Engineer: The target is a DUF3226 domain-containing protein from Chroococcidiopsis: MPARPTQISKPKLLIGEGSEEILFFNALLSQLNITDVQVLEYGGKPGLGRFLKTLPQISGYREITSLGITRDADDSARSAFQSICSGLRNARLPVPNKLGEITTTTPQISILNISKNRTKS

The starting binder is a nanobody: QVQLQESGGGLVQAGGSLRLSCTTSGLTSSNYVLSWFRQAPGEEREFVGAILLRNDFTDYADSVKGRFTISRDNAKNTFYLQMNSLKTEDTAVYYCAAERGFMSDDPERYRYWGQGTQVTVSS

Modelled complex:
């Protein structure tokens, strides 16, 4: 069972909602031989805002070059995007203009929505 | 094993102040977040505020910001919730909680909990 990380040790971050996302992303990164990305869990939707406020306070944050934030798109993709943007603004972090766009800041920030429970094949 | 125990609850007049304590044990590293939650009758548990042990960073719910302050005394393994300018809507059972890593408003993200202490604010 992976330990919950308490510090940042890699130059790139990928932020997932829960433990299933963490396991999936780590497996995918391993399959792709990507070794410079650290996956972090923010917890369900009510946890995102507080997580983002905490993130700059974690050891190693100042060294990162990019930050990808994913969210379950149970709601519309627009609603999920706006929720993450609100969290970033409240944490005083850069905010992308649209889904998939990468900010020109350091760290570079992007927002990705994912769908877990599609009934279509 | 992490253990938490609240104390300091009681009855206080609106506009008054009260200081809650959470005595901790088993925090074997500085990687813990210590949080206060509260629960009024018939309501869900609500985040109040938290402190990161590694650097004493604090954050608060909007409803208490400016009135409540979290601090700690590492020598006594205790962290505090100083509640000023209390309002009747602050009436609740207050819980301290702990978990490793990041602050969260979601009570389900916290593994360790105290038993709670009642705060009652009368008008």
């Amino acid at each position: 069972m992976p330990a919950r990380p308490t510090q940042i040790s890699k130059p790139k971050l990928l932020i997932g909602e829960g433990s299933e996302e963490i396991l999936f992303f780590n497996a995918l990164l391993s399959q792709l031989n990507i070794t410079d990305v650290q996956v972090l869990e923010y917890g369900g939707k009510p946890g995102l805002g507080r997580f983002l406020k905490t993130l700059p306070q974690i050891s190693g944050y100042r060294e990162i070059t990019s930050l990808g934030i994913t969210r379950d798109a149970d709601d519309s993709a627009r609603s999920a995007f706006q929720s993450i943007c609100s969290g970033l603004r409240n944490a005083r972090l850069p905010v992308p203009n649209k889904l998939g766009e990468i900010t020109t800041t350091t760290p570079q920030i992007s927002i990705l929505n994912i769908s877990k429970n599609r009934t279509k094949s | 094993q992490v253990q938490l125990q609240e104390s300091g609850g009681g009855l206080v007049q609106a506009g008054g102040s009260l200081r809650l304590s959470c005595t901790t044990s088993g925090l074997t590293s500085s990687n813990y977040v210590l949080s206060w939650f509260r629960q009024a009758p018939g309501e869900e548990r609500e985040f109040v505020g938290a402190i990161l042990l590694r650097n004493d960073f604090t954050d608060y719910a909007d409803s208490v910001k400016g009135r409540f302050t979290i601090s700690r005394d590492n020598a006594k393994n205790t962290f505090y919730l100083q509640m000023n300018s209390l309002k009747t809507e602050d009436t609740a059972v207050y819980y301290c909680a702990a978990e490793r890593g990041f602050m969260s408003d979601d009570p389900e993200r916290y593994r360790y909990w105290g038993q709670g202490t009642q705060v009652t604010v009368s008008s």

How does it sit on the target?

Analyst: All structures and binding outcomes here are computed rather than measured. Numbering runs sequentially along each chain, without an antibody scheme.

The binder's CDR2 lies against target K53, T54, Q57 and S59. Binder D59 forms salt bridges with target R50 and K53, and D105 in CDR3 also pairs with R50. Elsewhere in CDR3, F102 rests on a largely hydrophobic patch around target F51, while R109 reaches target E41.

Engineer: Binder F57 lies against target K53 and Q57. Is F57P predicted to retain, exceed or fall short of the starting design's binding?

Analyst: It falls far short, with no reliable bound arrangement. Proline removes the aromatic surface and restricts the backbone, either of which could unsettle CDR2. The starting design remains the parent, the best so far, on which each candidate builds.

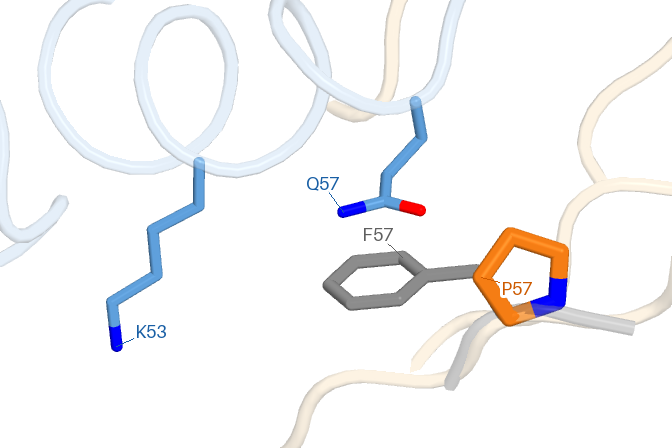
F57P overlaid on the parent's pose near target K53 and Q57, with the old side chain gray, the new one orange and target residues blue. Only one of the repeated predictions is pictured each time, with dashes for its possible hydrogen bonds; the description keeps to bonds found in a majority of the models.

Engineer: Binder M103 touches target R50. Is predicted binding up, down or flat after M103L?

Analyst: Far down, and the binder has no dependable placement. Leucine is also hydrophobic, but its branched shape may not fit where flexible methionine does.

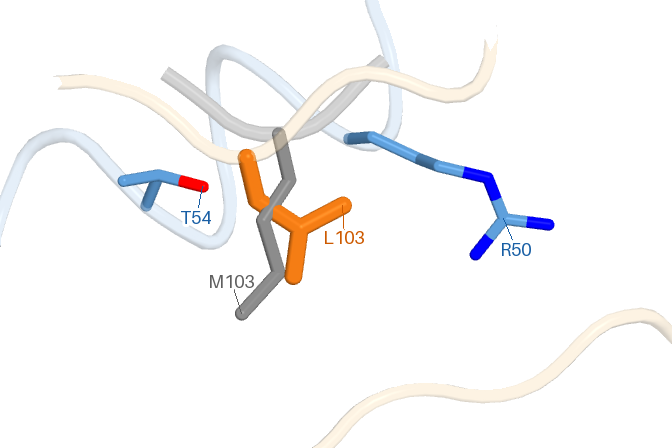
M103L beside target R50 and T54.

Engineer: Binder L52 contacts target T54 and Q57, E99 grazes target R4, F102 covers the hydrophobic patch, and R109 meets target R4, E41 and G43. How would binding shift with L52M/E99K/F102Y/R109V?

Analyst: It is predicted to weaken. M52 keeps leucine's partners, but Y102 reaches only target F51 and T54, and K99 and V109 make no lasting contact. Losing the salt bridge to target E41 may contribute, though no change is isolated.

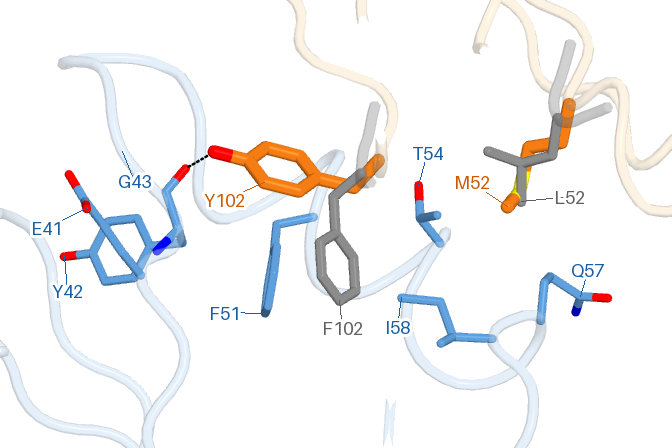
F102Y and L52M with target F51, T54, Q57 and I58.

Engineer: Binder F102 touches target L40, F51, T54, L55 and I58. What does F102P do to affinity?

Analyst: It raises predicted affinity, making this candidate the parent. P102 keeps all those partners except L40. Binder L52 trades target T54 for I58, and binder F57 picks up T54. Proline may brace CDR3 while still offering the patch a nonpolar ring.

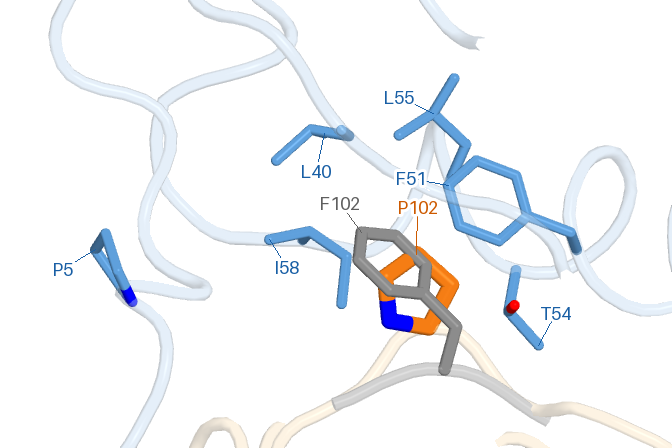
F102P among target L40, F51, T54, L55 and I58.

Engineer: Binder F57 now rests on target T54 and Q57. Is F57D affinity-enhancing, affinity-reducing or neutral?

Analyst: Strongly affinity-reducing in the prediction, with no convincing complex. Together with the proline result, this suggests the target helix needs a broad nonpolar surface here.

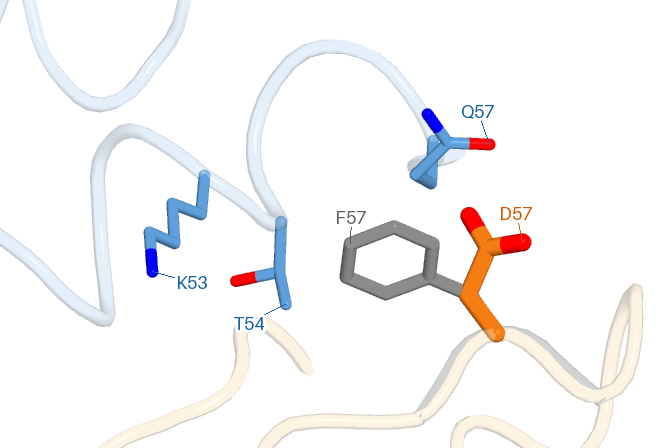
F57D overlaid on the parent's pose near target K53, T54 and Q57.

Engineer: Binder L52 touches target Q57 and I58, R54 meets target Q57 and S59, D59 pairs with target R50 and K53, and D106 skims target G44. How does L52I/R54L/D59L/D106R compare with the parent?

Analyst: Its predicted binding falls far short, and its placement is uncertain. Losing the D59 salt bridges is a plausible cause, but the other changes could share the blame.

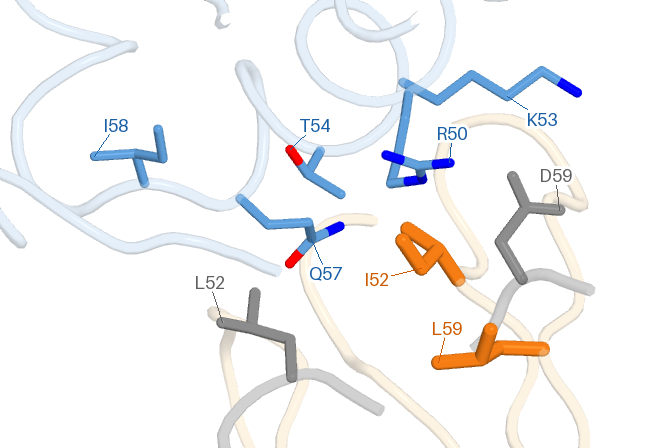
D59L and L52I with target R50, K53, Q57 and I58.

Engineer: Binder R54 hydrogen-bonds to the backbone of target Q57 and leans on S59. Up, down or flat after R54W?

Analyst: Predicted binding is sharply down, with no settled pose. Tryptophan's large, rigid rings may be hard to accommodate beside this target loop.

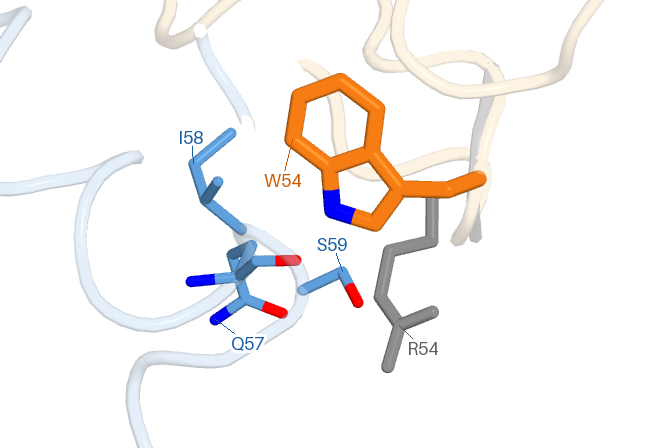
R54W overlaid on the parent's pose near target Q57, I58 and S59.

Engineer: Binder N55 hydrogen-bonds to target Q57. How would binding shift with N55H?

Analyst: It is expected to weaken greatly, and no clear docking emerges. Histidine can hydrogen-bond too, but perhaps not with the geometry of asparagine's smaller amide.

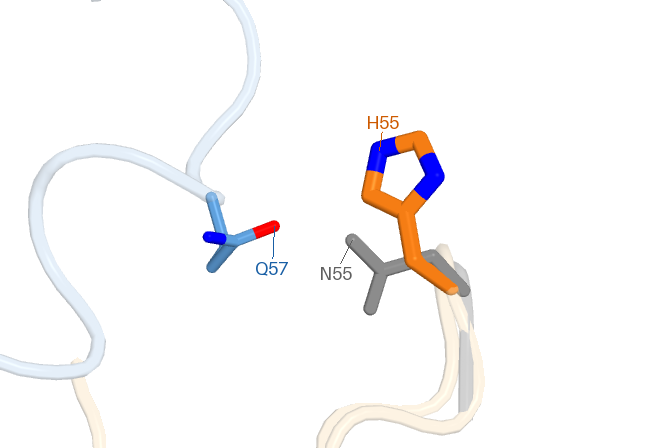
N55H overlaid on the parent's pose near target Q57.

Engineer: Binder D59 bridges target R50 and K53. What does D59S do to affinity?

Analyst: It lowers predicted affinity steeply, leaving the complex unresolved. Serine is polar but uncharged, so it probably cannot hold those positive side chains.

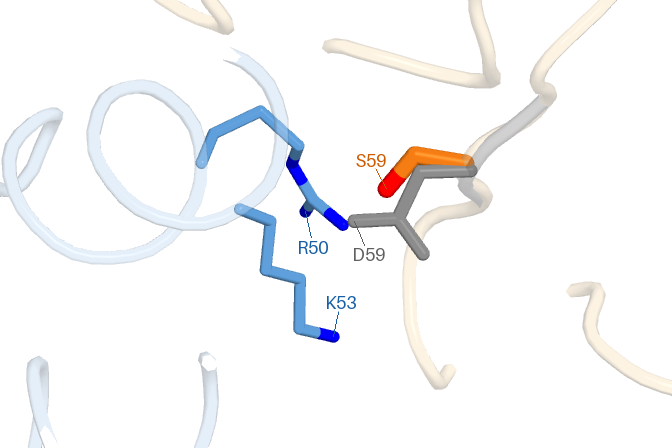
D59S overlaid on the parent's pose near target R50 and K53.

Engineer: Binder G101 grazes target I58, D105 pairs with target R50, and R109 and R111 lie near target R4. How would you classify G101E/D105N/R109V/R111L?

Analyst: As strongly reducing predicted affinity. No trustworthy pose appears. Neutralizing D105 or replacing a flexible glycine could each be costly, but their effects cannot be separated from the rest.

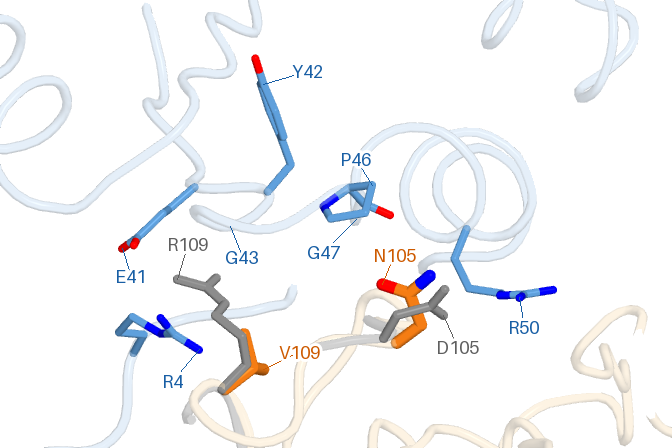
R109V and D105N overlaid on the parent's pose near target R4, E41 and R50.

Engineer: In this parent, binder R109 sits near the like charge of target R4 and no longer pairs with E41. Does R109Q retain, exceed or fall short of the parent's binding?

Analyst: It exceeds it in the prediction and is carried forward. Q109 hydrogen-bonds to target R4 and E41 and lies along E41, Y42 and G43. The backbones of binder R100 and P102 also gain hydrogen bonds to target R4. A neutral amide probably relieves repulsion while bonding to partners of either charge.

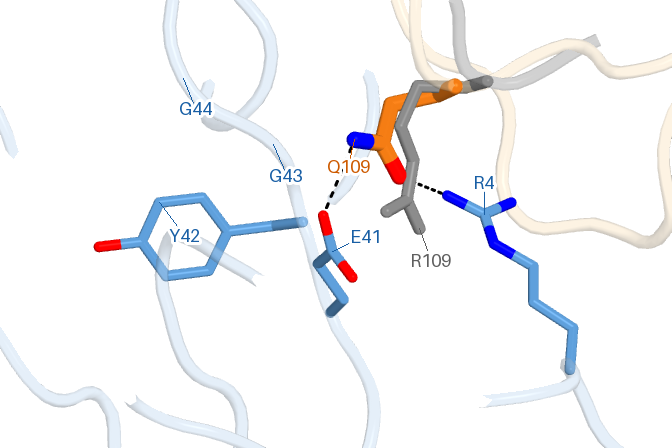
R109Q beside target R4, E41, Y42 and G43.

Engineer: Binder D106 now hydrogen-bonds to the backbone of target G44. Up, down or flat after D106N?

Analyst: Predicted binding is about flat, so the parent stays. N106 bonds to the backbone of target G43 instead, and binder Q109 loses contact with target Y42. The charge at binder position 106 seems dispensable.

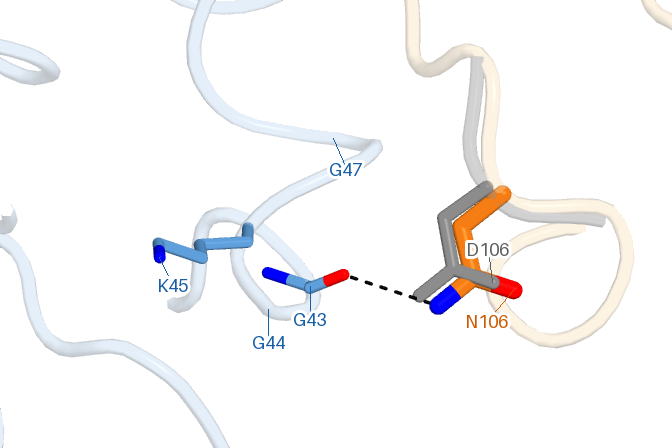
D106N beside target G43, G44, K45 and G47.

Engineer: Binder R54 meets target Q57 and S59, E99 skims target R4, S104 lightly brushes target R4, Y42, G47 and R50, and D106 bonds to target G44. How would binding shift with R54H/E99R/S104D/D106N?

Analyst: It is predicted to strengthen, and this becomes the parent. R99 hydrogen-bonds to the target backbone at E41, while D104 and N106 do so at G43. D104 also contacts target G47. H54 keeps target S59 but loses the Q57 backbone bond, which binder N55 now makes, and binder R100 lets go of target R4. The glycine-rich stretch exposes backbone that probably suits short polar side chains, though no single change can take the credit.

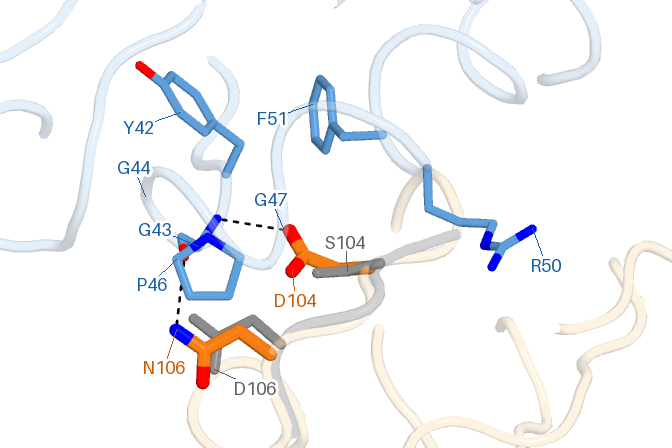
D106N and S104D with target Y42, G43, G44 and G47.

Engineer: Binder N31 touches target Q7, which R100 only grazes. Binder P102 covers target F51, L55 and I58, and D105 pairs with target R50. What does N31K/R100F/P102I/D105G do to affinity?

Analyst: It greatly lowers modelled affinity, with no reliable placement. Removing proline's constraint and the D105 salt bridge might loosen CDR3, but the cause is unresolved.

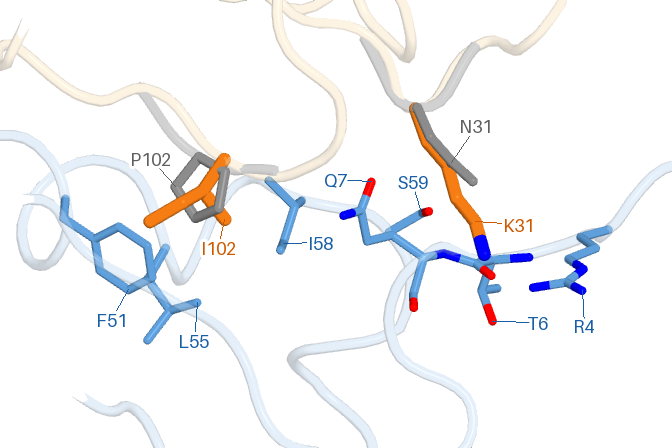
P102I and N31K overlaid on the parent's pose near target Q7, F51, L55 and I58.

Engineer: Binder N31 contacts target Q7, H54 meets target S59, D104 bonds to target G43, and Q109 bonds to target E41. How would you classify N31S/H54V/D104H/Q109Y?

Analyst: Strongly affinity-reducing, as computed. S31 keeps target Q7, Y109 still bonds to target E41, and H104 lies against target Y42 and G43, but V54 only brushes target Q57. Hydrogen bonds to the target backbone disappear at binder positions 55, 99, 103 and 104, which may explain the drop.

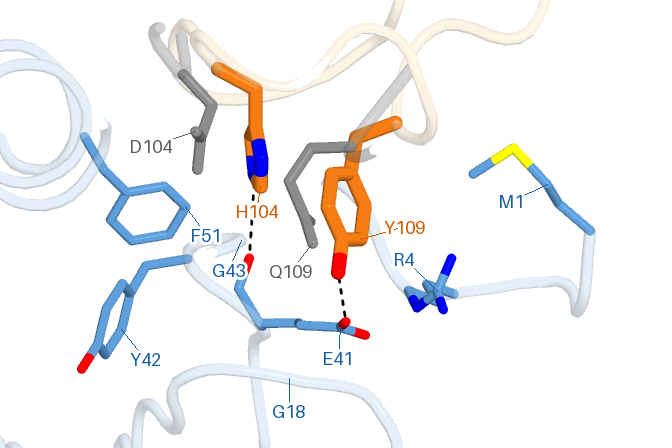
Q109Y and D104H with target R4, E41, Y42 and G43.

Engineer: Binder D56 has no lasting contact, M103 lies against target R50 and T54, and D104 and Q109 bond to target G43 and E41 respectively. How does D56S/M103Y/D104A/Q109A compare with the parent?

Analyst: Its predicted binding falls far short, without a credible complex. The alanines cannot make those side-chain hydrogen bonds, and tyrosine may crowd the target helix.

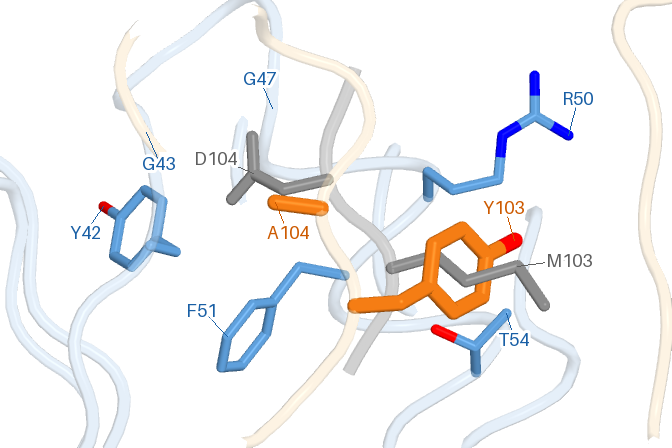
M103Y and D104A overlaid on the parent's pose near target G43, G47, R50 and T54.

Engineer: Binder D59 still pairs with target R50 and K53. Up, down or flat after D59T?

Analyst: Predicted binding is far down, and the pose is uncertain. As with serine, a hydroxyl seems a poor substitute for negative charge.

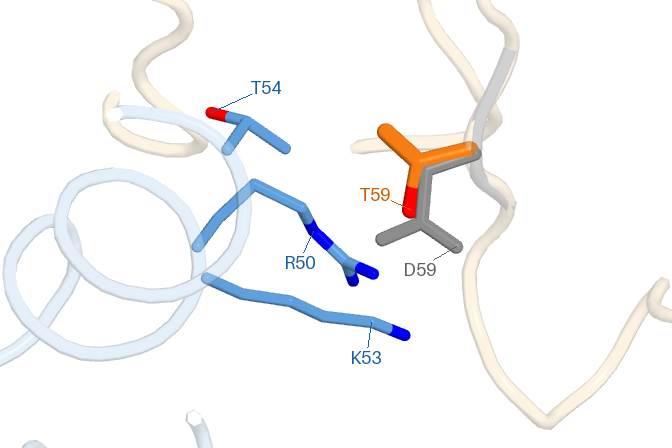
D59T overlaid on the parent's pose near target R50, K53 and T54.

Engineer: Which design is best overall?

Analyst: The one carrying R54H/E99R/F102P/S104D/D106N/R109Q, with a confidently modelled interface and far better predicted binding than the start: QVQLQESGGGLVQAGGSLRLSCTTSGLTSSNYVLSWFRQAPGEEREFVGAILLHNDFTDYADSVKGRFTISRDNAKNTFYLQMNSLKTEDTAVYYCAARRGPMDDNPEQYRYWGQGTQVTVSS

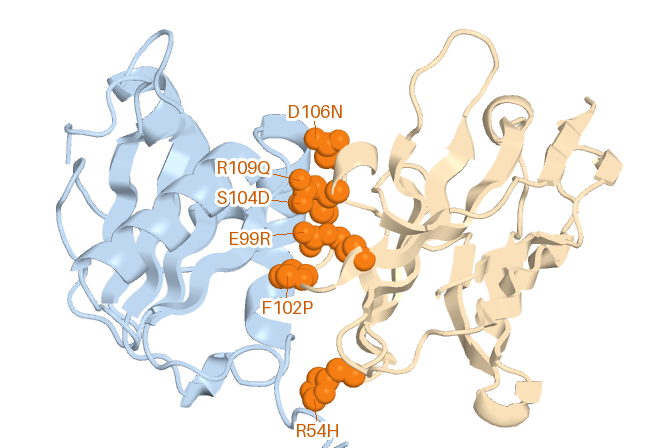
The final complex, with the target pale blue, the binder pale orange and side chains that differ from the start as orange spheres.

Engineer: What does this target want from a binder?

Analyst: The predictions favor acidic side chains facing the helix's positive charges, with binder D59 against target R50 and K53, and probably D105 against R50. They also favor closely fitted nonpolar groups: binder P102 on target F51, L55 and I58, flexible M103 along target R50 and T54, and aromatic F57 on target T54 and Q57.

Along target E41 to G43, they favor hydrogen bonding from neutral binder Q109 and, as a group, R99, D104 and N106. Near target Q57 and S59, they favor a small amide at binder position 55 and accept arginine or histidine at 54.

In the binder, they argue against neutralizing D59, replacing the F57 ring with proline or aspartate, and placing tryptophan at 54, histidine at 55 or leucine at 103. Positive charge at 109, beside target R4, also appears best avoided.